# An antibody Fv against a plant dynein light chain

The starting design was an antibody Fv that sat against a helix and neighbouring loops of a dynein light chain from Pentapetalae. All structures and binding effects described here were model predictions, and experiments might show something different.

Target sequence: MLEGKALIEDTDMPVKMQIQAMACASQALDVYDVLDCKSIAAHIKKEFDKKYGGGWQCVVGSNFGCFFTHTKGTFIYFTLETLNFLIFKGASSPPSSPR

Starting design: VH: EVQLVQSGAEVKKPGESLKISCKGSGYRKSNYYIGWVRQMPGKGLEWMGDIYMDDGRTTYSEKFKVQVTISADKSISTAYLQWSSLKASDTAMYYCARSLRFGSLLPVSPFDYWGQGTLVTVSS VL: DIVMTQTPLSLSVTPGQPASISCRSSQSLLNSLGFDPLHWYLQKPGQSPQLLIYKYLGPKSGVPDRFSGSGSGTDFTLKISRVEAEDVGVYYCSQGLQYPPTFGQGTKVEIK

Modelled complex:
């Protein structure tokens, strides 16, 4: 059985960064309504910019499609509660891989 | 704001039963653990056990597993700690605390929010 | 169970001076993923414990940056770069490597 707090679907982040992503998402859900996905995403992006330098992007929602390019080692896609979370650092040079 | 509000202090006699509560509020998520931590007078912190609020799954400290029962009512975001027969040695402060679990990455997660505590005094 | 041992058990500090608290585990806390699930809590007088630091992530959001945790394996340290009156209380280390989670016996920090 899944633990129900976070389920990582795909990532190339270092393990500590994965934990930080899930902790930030959980913290955002402590402050913002689950329907306020824009505020949730903004919170996570701001925390990542502060901790890991600028250029982070975050998408939050219950149902979305996406296709993007990211800097190597900066991507995570996970679920928490009823929401999907996508966090990555945008590419400032030719992409390492599409996602 | 996130809060864990515990039931009030209790004064009991040996042999009596007791059920104390811990109600979560200020957040919408339901998928978390509530752990119970004992602090005996003048002593440190002891983990007693926890319950997963989503499905009611419990884990107990070996020291406490035959002494207490942990339960929950998910519909009101409330966890419970109960004794069928109190002893004078059960006199202590009892805290509930919330824990987020990150699957296999961090199987035993820290407690990020704590209740105010429930003082239980058991004396003749 | 993993035993957590703190030293000193009591510490009296002049305001504005640094403080250091040691925590030792009875076995290595290094997990298979390469980090130590070690945490620090503060219990201020008359209050509940509060989470201060994930050793592997740093201070919890809202915790002043004068708090830091370091160490690895079996030896860990909490440092307060400049102790303030609001830092008074009992500090606990705790391990999250395996059930049951266990706590150190606490270090009482006072202002002298």
């Amino acid at each position: 059985m899944l633990e129900g707090k976070a389920l990582i679907e795909d990532t190339d982040m270092p393990v500590k960064m994965q934990i930080q992503a899930m902790a930030c998402a959980s913290q955002a859900l402590d402050v913002y309504d689950v329907l306020d996905c824009k505020s949730i995403a903004a919170h996570i992006k701001k925390e990542f910019d502060k901790k890991y330098g600028g250029g982070w992007q975050c998408v939050v929602g219950s149902n979305f499609g996406c296709f993007f390019t990211h800097t190597k080692g900066t991507f995570i896609y996970f679920t928490l509660e009823t929401l999907n979370f996508l966090i990555f650092k945008g590419a400032s040079s030719p992409p390492s891989s599409p996602r | 704001e996130v809060q864990l509000v515990q039931s009030g202090a209790e004064v009991k006699k040996p042999g009596e039963s007791l059920k104390i509560s811990c109600k979560g509020s200020g957040y919408r998520k339901s998928n978390y653990y509530i752990g119970w931590v004992r602090q005996m007078p003048g002593k440190g912190l002891e983990w007693m056990g926890d319950i997963y609020m989503d499905d009611g799954r419990t884990t107990y400290s070996e020291k406490f597993k035959v002494q207490v029962t942990i339960s929950a009512d998910k519909s009101i975001s409330t966890a419970y700690l109960q004794w069928s027969s109190l002893k004078a040695s059960d006199t202590a402060m009892y805290y509930c605390a919330r824990s987020l679990r990150f699957g296999s990455l961090l199987p035993v997660s820290p407690f990020d929010y704590w209740g105010q505590g429930t003082l239980v005094t058991v004396s003749s | 169970d993993i035993v957590m041992t703190q030293t000193p058990l009591s510490l009296s500090v002049t305001p504005g001076q640094p403080a250091s608290i040691s925590c030792r585990s009875s076995q290595s806390l290094l997990n298979s993923l390469g980090f130590d699930p070690l945490h620090w809590y503060l219990q201020k007088p008359g209050q509940s414990p509060q989470l201060l630091i994930y050793k592997y992530l740093g201070p919890k959001s809202g915790v002043p940056d004068r708090f830091s945790g370091s160490g690895s394996g079996t030896d860990f340290t909490l440092k307060i770069s400049r102790v303030e009156a609001e830092d008074v209380g009992v500090y606990y280390c705790s391990q999250g490597l395996q059930y049951p989670p266990t706590f150190g016996q606490g270090t009482k920090v006072e202002i002298k």

Numbering runs sequentially along each chain, and "heavy-chain" and "light-chain" always refer to the antibody.

Heavy-chain Phe102 and Leu105 lay against the target helix around Ile19 and Met22, with light-chain Phe35, Tyr56 and Leu57 also meeting Ile19. Farther along, heavy-chain Lys29 and Arg98 formed salt bridges with target Asp30. Heavy-chain Tyr52, Arg57 and Arg101 faced the target's N-terminal loop. Each trial was built on, and compared with, the best design so far, called the incumbent.

## The heavy chain along the target helix

Trial 1 made the heavy-chain replacement Phe102Tyr in CDR-H3, where the phenylalanine rested on target Ile19, Met22 and Ala23. The variant was predicted to bind worse and was dropped. It could not be placed reliably, so its contacts were unknown. A hydroxyl may have been costly to bury against such nonpolar residues.

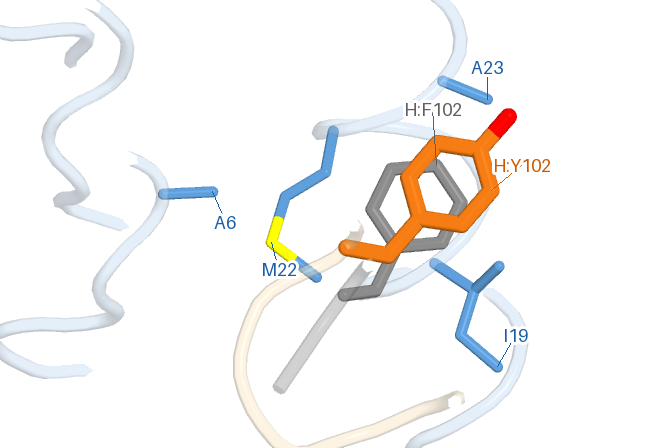
Heavy-chain Phe102Tyr, with the old side chain in gray, the new one in orange, and target Ala6, Ile19, Met22 and Ala23 in blue. The close-ups each come from a single predicted structure, whose polar contacts are dashed; the text follows the consensus of the predictions, so the two can differ.

Trial 2 combined heavy-chain Tyr27Asp and Leu105Asp. Tyr27 had grazed target Leu29 and Asp30, while Leu105 lay on Ile19 and Met22. The prediction was a large impairment, and no dependable pose emerged. One carboxylate plausibly faced a hydrophobic patch and the other an acidic residue, but their costs could not be separated.

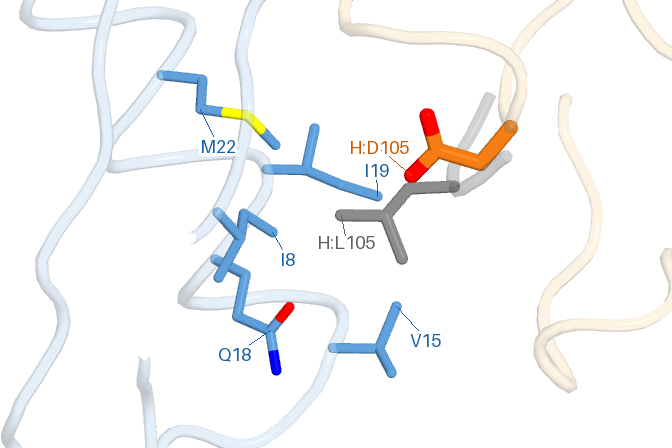
Heavy-chain Leu105Asp with target Ile8, Val15, Gln18, Ile19 and Met22.

Trial 3, heavy-chain Tyr113Phe, removed the hydroxyl from a CDR-H3 residue that only brushed target Asp30. Following this replacement, the antibody was expected to bind about as tightly as the incumbent, which stayed. Phenylalanine kept the same marginal contact, suggesting that the hydroxyl had contributed little.

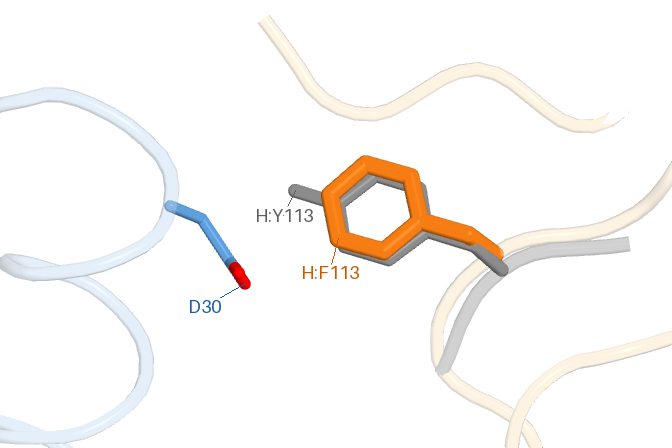
Heavy-chain Tyr113Phe beside target Asp30.

## Around the target's N-terminal loop

Trial 4 introduced heavy-chain Tyr32Thr at a CDR-H1 position with no persistent target contact. It was expected to leave the strength of the complex about unchanged and was not retained. Threonine did not engage the target either, so side-chain size probably mattered little here.

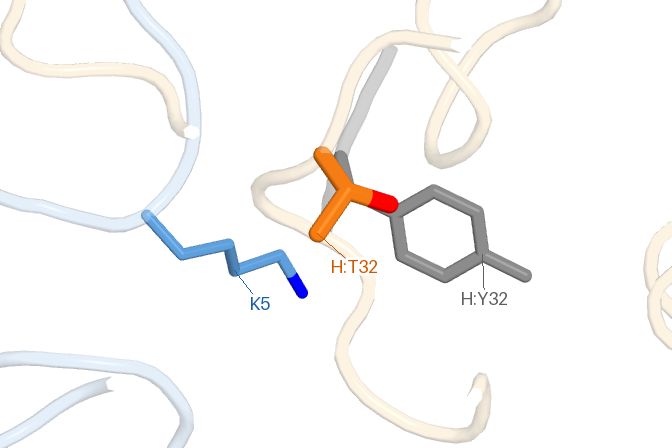
Heavy-chain Tyr32Thr with target Lys5.

Trial 5 reversed a charge in CDR-H3 with heavy-chain Arg101Asp. The arginine had leaned on target Glu3 and formed a salt bridge with it. Predicted affinity increased greatly, and the variant became the incumbent.

Asp101 settled against target Gly4 and Ala6 and hydrogen-bonded to the backbone of Lys5 and Ala6. Target Lys5 also gained a contact with heavy-chain Tyr52 and a salt bridge with heavy-chain Asp54. A short carboxylate can accept hydrogen bonds from exposed backbone amides, and this probably seated the loop better than the long arginine had.

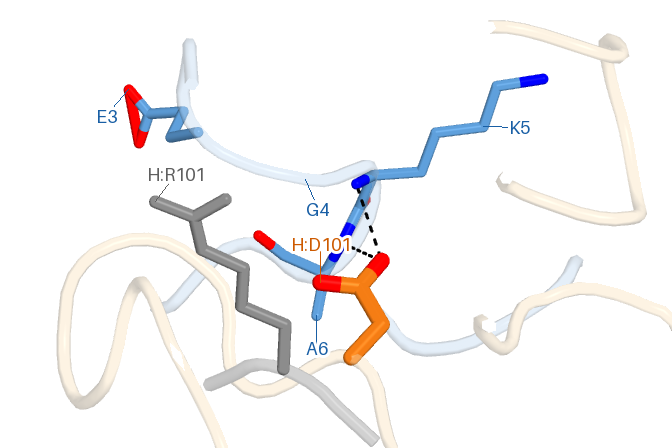
Heavy-chain Arg101Asp with target Glu3, Gly4, Lys5 and Ala6.

Trial 6 made heavy-chain Gly103Asn, where the glycine had lightly touched target Glu3 and Ala6. The modelled hold on the target was looser, so glycine stayed. Asparagine only grazed target Leu7, the pose shifted, and heavy-chain Lys29 lost its bonds to target Asp30 and the Ser26 backbone. CDR-H3 may have needed glycine's small size or backbone freedom here.

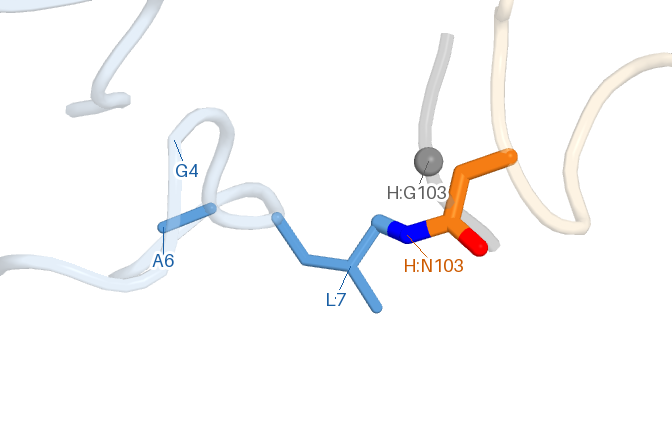
Heavy-chain Gly103Asn with target Gly4, Ala6 and Leu7.

## The rim and centre of the interface

Trial 7, heavy-chain Arg28Tyr, changed a CDR-H1 residue that formed a salt bridge with target Asp33. The variant brought no clear predicted gain or loss, and arginine stayed. Tyrosine lay against target Val31, Tyr32 and Asp33, and its backbone hydrogen-bonded to that of Leu29. These contacts apparently made up for the lost charge pair.

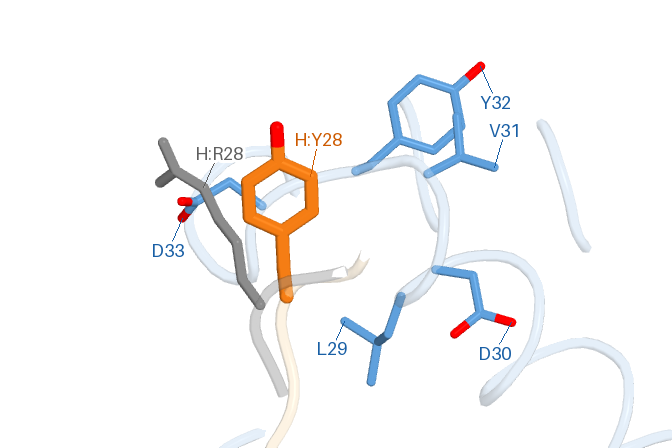
Heavy-chain Arg28Tyr with target Leu29 through Asp33.

Trial 8 paired heavy-chain Asp101Gln and Leu105Phe. Asp101 had held the backbone of target Lys5 and Ala6, while Leu105 touched Ile8, Gln18 and Ile19. A large impairment was predicted, and the pair was discarded.

Phe105 kept the leucine's partners and added target Met22, but Gln101 made no lasting contact. The antibody shifted, and heavy-chain Lys29 lost its salt bridge to target Asp30. Releasing the N-terminal loop was a plausible cause, although the bulkier ring could also have contributed.

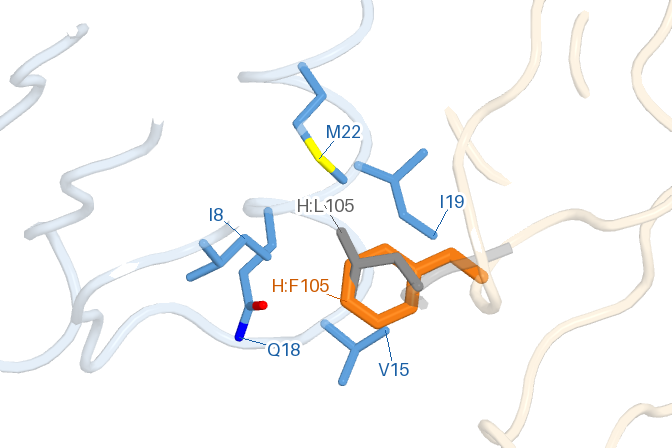
Heavy-chain Leu105Phe with target Ile8, Val15, Gln18, Ile19 and Met22.

Trial 9 made light-chain Lys60Gln in CDR-L2, where the lysine had no stable target contact. The resulting antibody was expected to bind less tightly and was set aside. Glutamine also stayed clear of the target, yet heavy-chain Asp54 and Asp101 lost their bonds to target Lys5. Local contacts did not explain this distant effect.

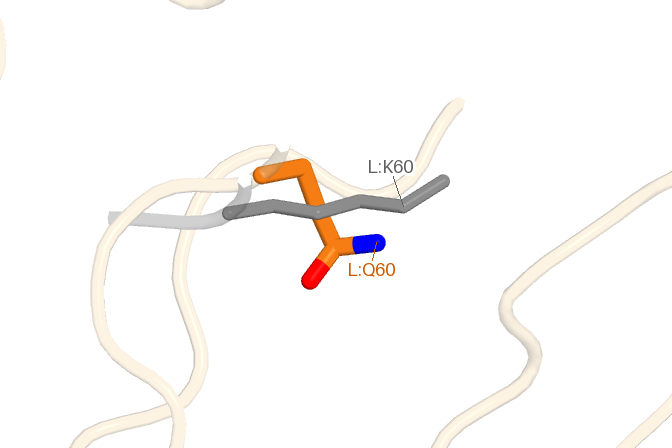
Light-chain Lys60Gln, with no target residue near enough to be drawn.

Trial 10 introduced heavy-chain Leu100Met in CDR-H3, where leucine rested on target Ser26. The replacement was expected to strengthen the complex and was carried forward. Methionine spanned target Ala23, Ser26 and Gln27, while heavy-chain Lys29 gained a hydrogen bond to Ser26 and heavy-chain Asn31 reached target Leu80. The longer, unbranched side chain probably followed the helix surface more closely.

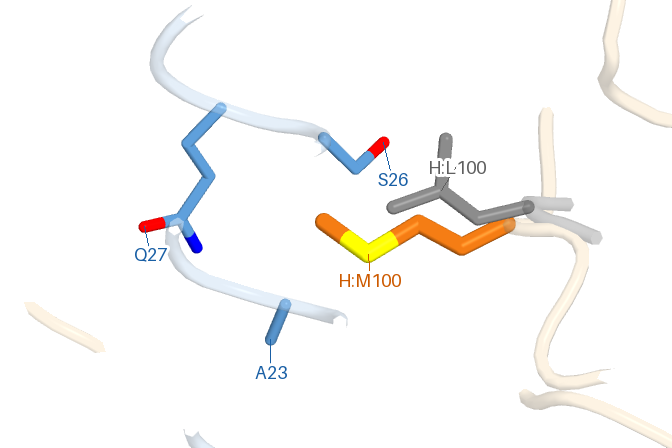
Heavy-chain Leu100Met with target Ala23, Ser26 and Gln27.

## CDR-H2 and CDR-H3

Trial 11 combined heavy-chain Arg57Phe and Phe102Tyr. Arg57 had touched target Leu2 and hydrogen-bonded to the Glu3 backbone, and Phe102 covered Ile19, Met22 and Ala23. Computed affinity fell far below that of the incumbent, which remained.

Phe57, whose ring could not donate that hydrogen bond, disengaged from the target, whereas Tyr102 kept the same neighbours as phenylalanine. Both replacements may have hurt, since Phe102Tyr alone had been unfavourable in the starting design.

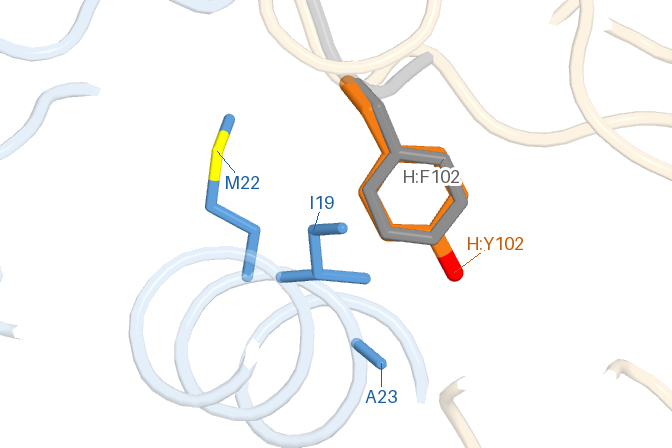
Heavy-chain Phe102Tyr with target Ile19, Met22 and Ala23.

Trial 12, heavy-chain Asp101Lys, put a positive charge where aspartate had touched target Gly4 and Ala6 and bonded to the loop backbone. The predicted hold was much looser, and aspartate stayed. Lysine lay against target Glu3 instead, and the pose moved. Like the original arginine, it was long and could not accept hydrogen bonds from backbone amides, which probably explained why both fared poorly.

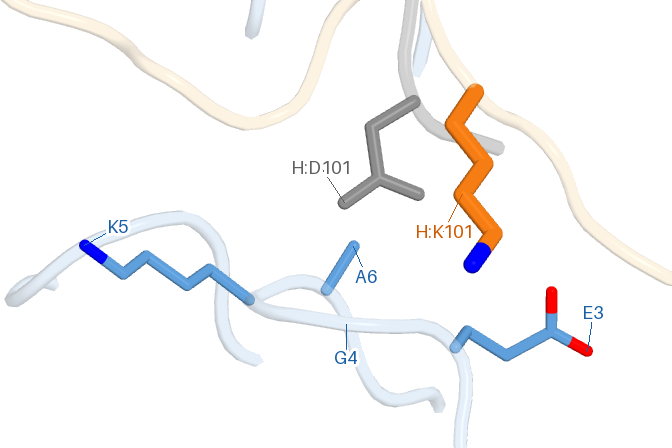
Heavy-chain Asp101Lys with target Glu3, Gly4, Lys5 and Ala6.

Trial 13, heavy-chain Asp101Ser, exchanged the same backbone-binding aspartate for a small neutral residue. The variant was predicted to bind worse and was dropped. Serine merely brushed target Ala6, and the pose again shifted. Being small and polar seemed insufficient: the position apparently called for the reach and charge of aspartate.

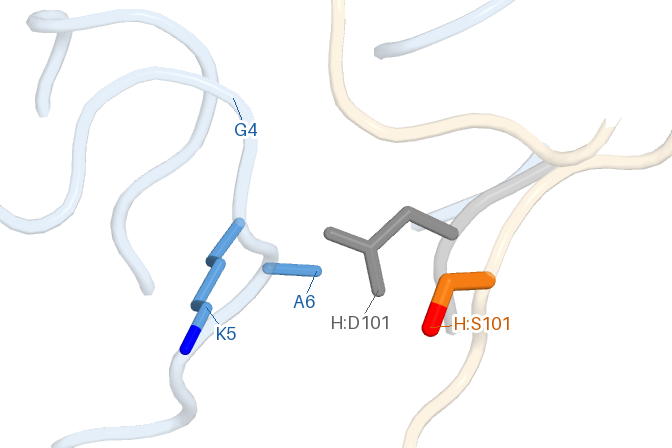
Heavy-chain Asp101Ser with target Gly4, Lys5 and Ala6.

## The loops flanking CDR-H3

Trial 14 joined heavy-chain Lys29Ser with light-chain Tyr56Phe. Lys29 had hydrogen-bonded to target Ser26, touched Leu29 and paired with Asp30, while Tyr56 lay on Ile19. The prediction was a large impairment, and neither replacement was kept.

Phe56 still met target Ile19, but Ser29 had no lasting contact, and heavy-chain Arg28 lost its salt bridge to target Asp33. The contacts pointed toward the missing lysine, though the trial did not isolate it.

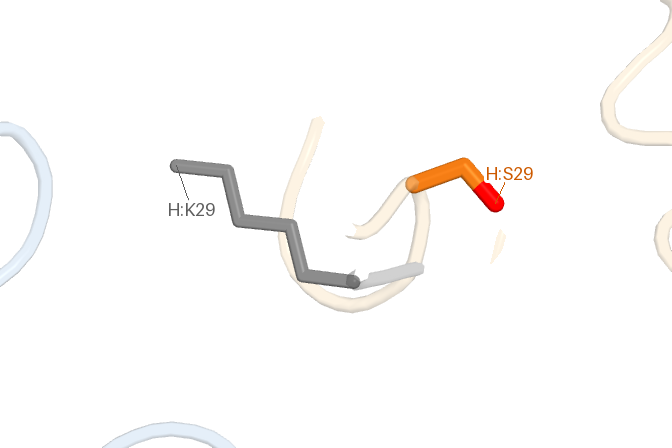
Heavy-chain Lys29Ser, with the old binder laid onto the new pose and no target residue near enough to be drawn.

Trial 15 paired light-chain Leu33Lys and Phe35Leu in CDR-L1. Leu33 had skimmed target Val15, and Phe35 rested on Val15 and Ile19. Following these replacements, the antibody was expected to bind more tightly, and it became the incumbent.

Lys33 made fuller contact with Val15, and Leu35 kept both of the ring's partners. Light-chain Tyr56 gained a backbone hydrogen bond to target Gln20, light-chain Leu57 traded target Lys16 for Ala23, and heavy-chain Leu106 reached Ile19. A smaller side chain beside a longer, flexible one may have let the loops settle onto the helix, but the credit belonged to the pair.

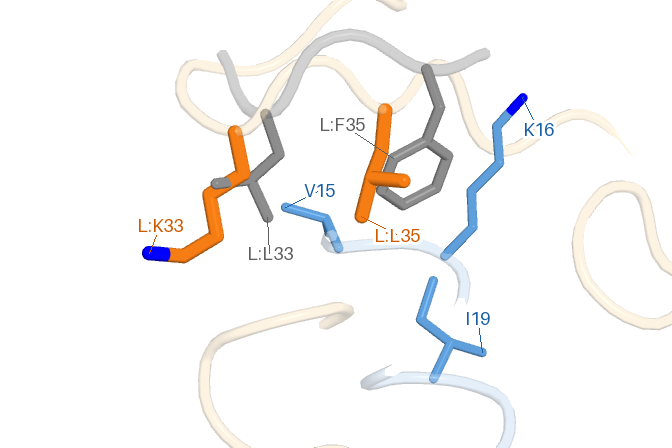
Light-chain Leu33Lys and Phe35Leu with target Val15, Lys16 and Ile19.

Trial 16 made heavy-chain Tyr52Trp in CDR-H2. The tyrosine had lain against target Gly4 and Lys5 and hydrogen-bonded to the Lys5 backbone. The replacement was expected to weaken the complex and was rejected. Tryptophan touched only Lys5, without that hydrogen bond, and heavy-chain Asp54 lost its salt bridge to the same residue. The larger ring, lacking a hydroxyl, probably fitted the loop less well.

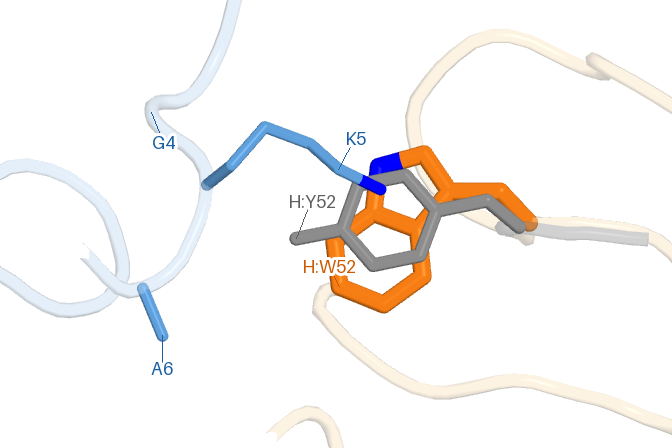
Heavy-chain Tyr52Trp with target Gly4, Lys5 and Ala6.

Trial 17 combined heavy-chain Lys29Phe and light-chain Lys33Tyr. The former lysine had engaged target Ser26, Leu29 and Asp30, and the latter touched Val15. Predicted affinity decreased sharply relative to the incumbent, which stayed.

Tyr33 still met Val15, but Phe29 found no stable partner. As with serine at this position, losing the lysine's charge and hydrogen bonds was a likely cause, although a second replacement again prevented a firm assignment.

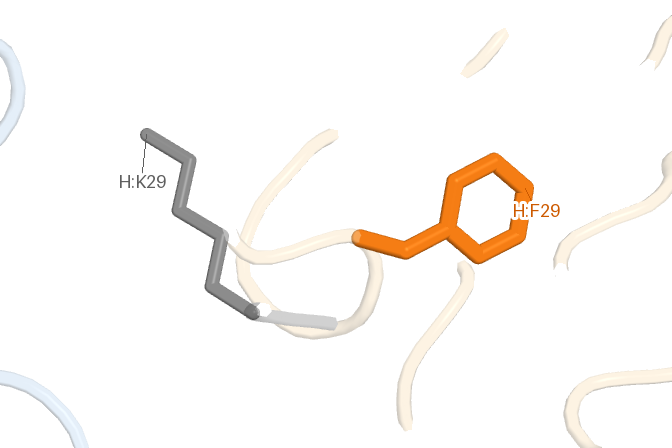
Heavy-chain Lys29Phe, with the old binder laid onto the new pose and no target residue near enough to be drawn.

## The whole interface

The best design carried heavy-chain Leu100Met and Arg101Asp together with light-chain Leu33Lys and Phe35Leu. It was predicted to bind far better than the starting design, and its interface was modelled with confidence.

Final design: VH: EVQLVQSGAEVKKPGESLKISCKGSGYRKSNYYIGWVRQMPGKGLEWMGDIYMDDGRTTYSEKFKVQVTISADKSISTAYLQWSSLKASDTAMYYCARSMDFGSLLPVSPFDYWGQGTLVTVSS VL: DIVMTQTPLSLSVTPGQPASISCRSSQSLLNSKGLDPLHWYLQKPGQSPQLLIYKYLGPKSGVPDRFSGSGSGTDFTLKISRVEAEDVGVYYCSQGLQYPPTFGQGTKVEIK

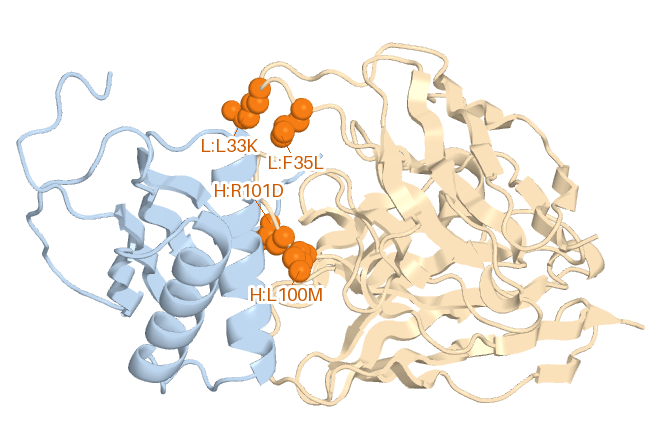
The final complex, with the target in pale blue, the binder in pale orange, and side chains that differ from the start as orange spheres.

At the target's N-terminal loop, the predictions favoured hydrogen bonds to the backbone. Aspartate at heavy-chain 101 outperformed serine and far outperformed arginine and lysine. Tyrosine was preferred to tryptophan at heavy-chain 52, with heavy-chain Asp54 and Asp55 pairing with target Lys5 and heavy-chain Arg57 holding the Glu3 backbone.

Along the helix, they favoured nonpolar side chains: heavy-chain Met100, Phe102 and Leu105, joined by light-chain Leu35 in combination with Lys33. Near target Asp30, the favoured designs kept positive partners in heavy-chain Lys29 and Arg98, although Lys29 was changed only in pairs and Arg98 was never varied.

Heavy-chain positions 28, 32 and 113 tolerated the replacements tried. The predictions argued against a hydroxyl at heavy-chain 102, asparagine in place of heavy-chain Gly103, acids at heavy-chain 27 and 105 together, and, for unclear reasons, glutamine in place of light-chain Lys60.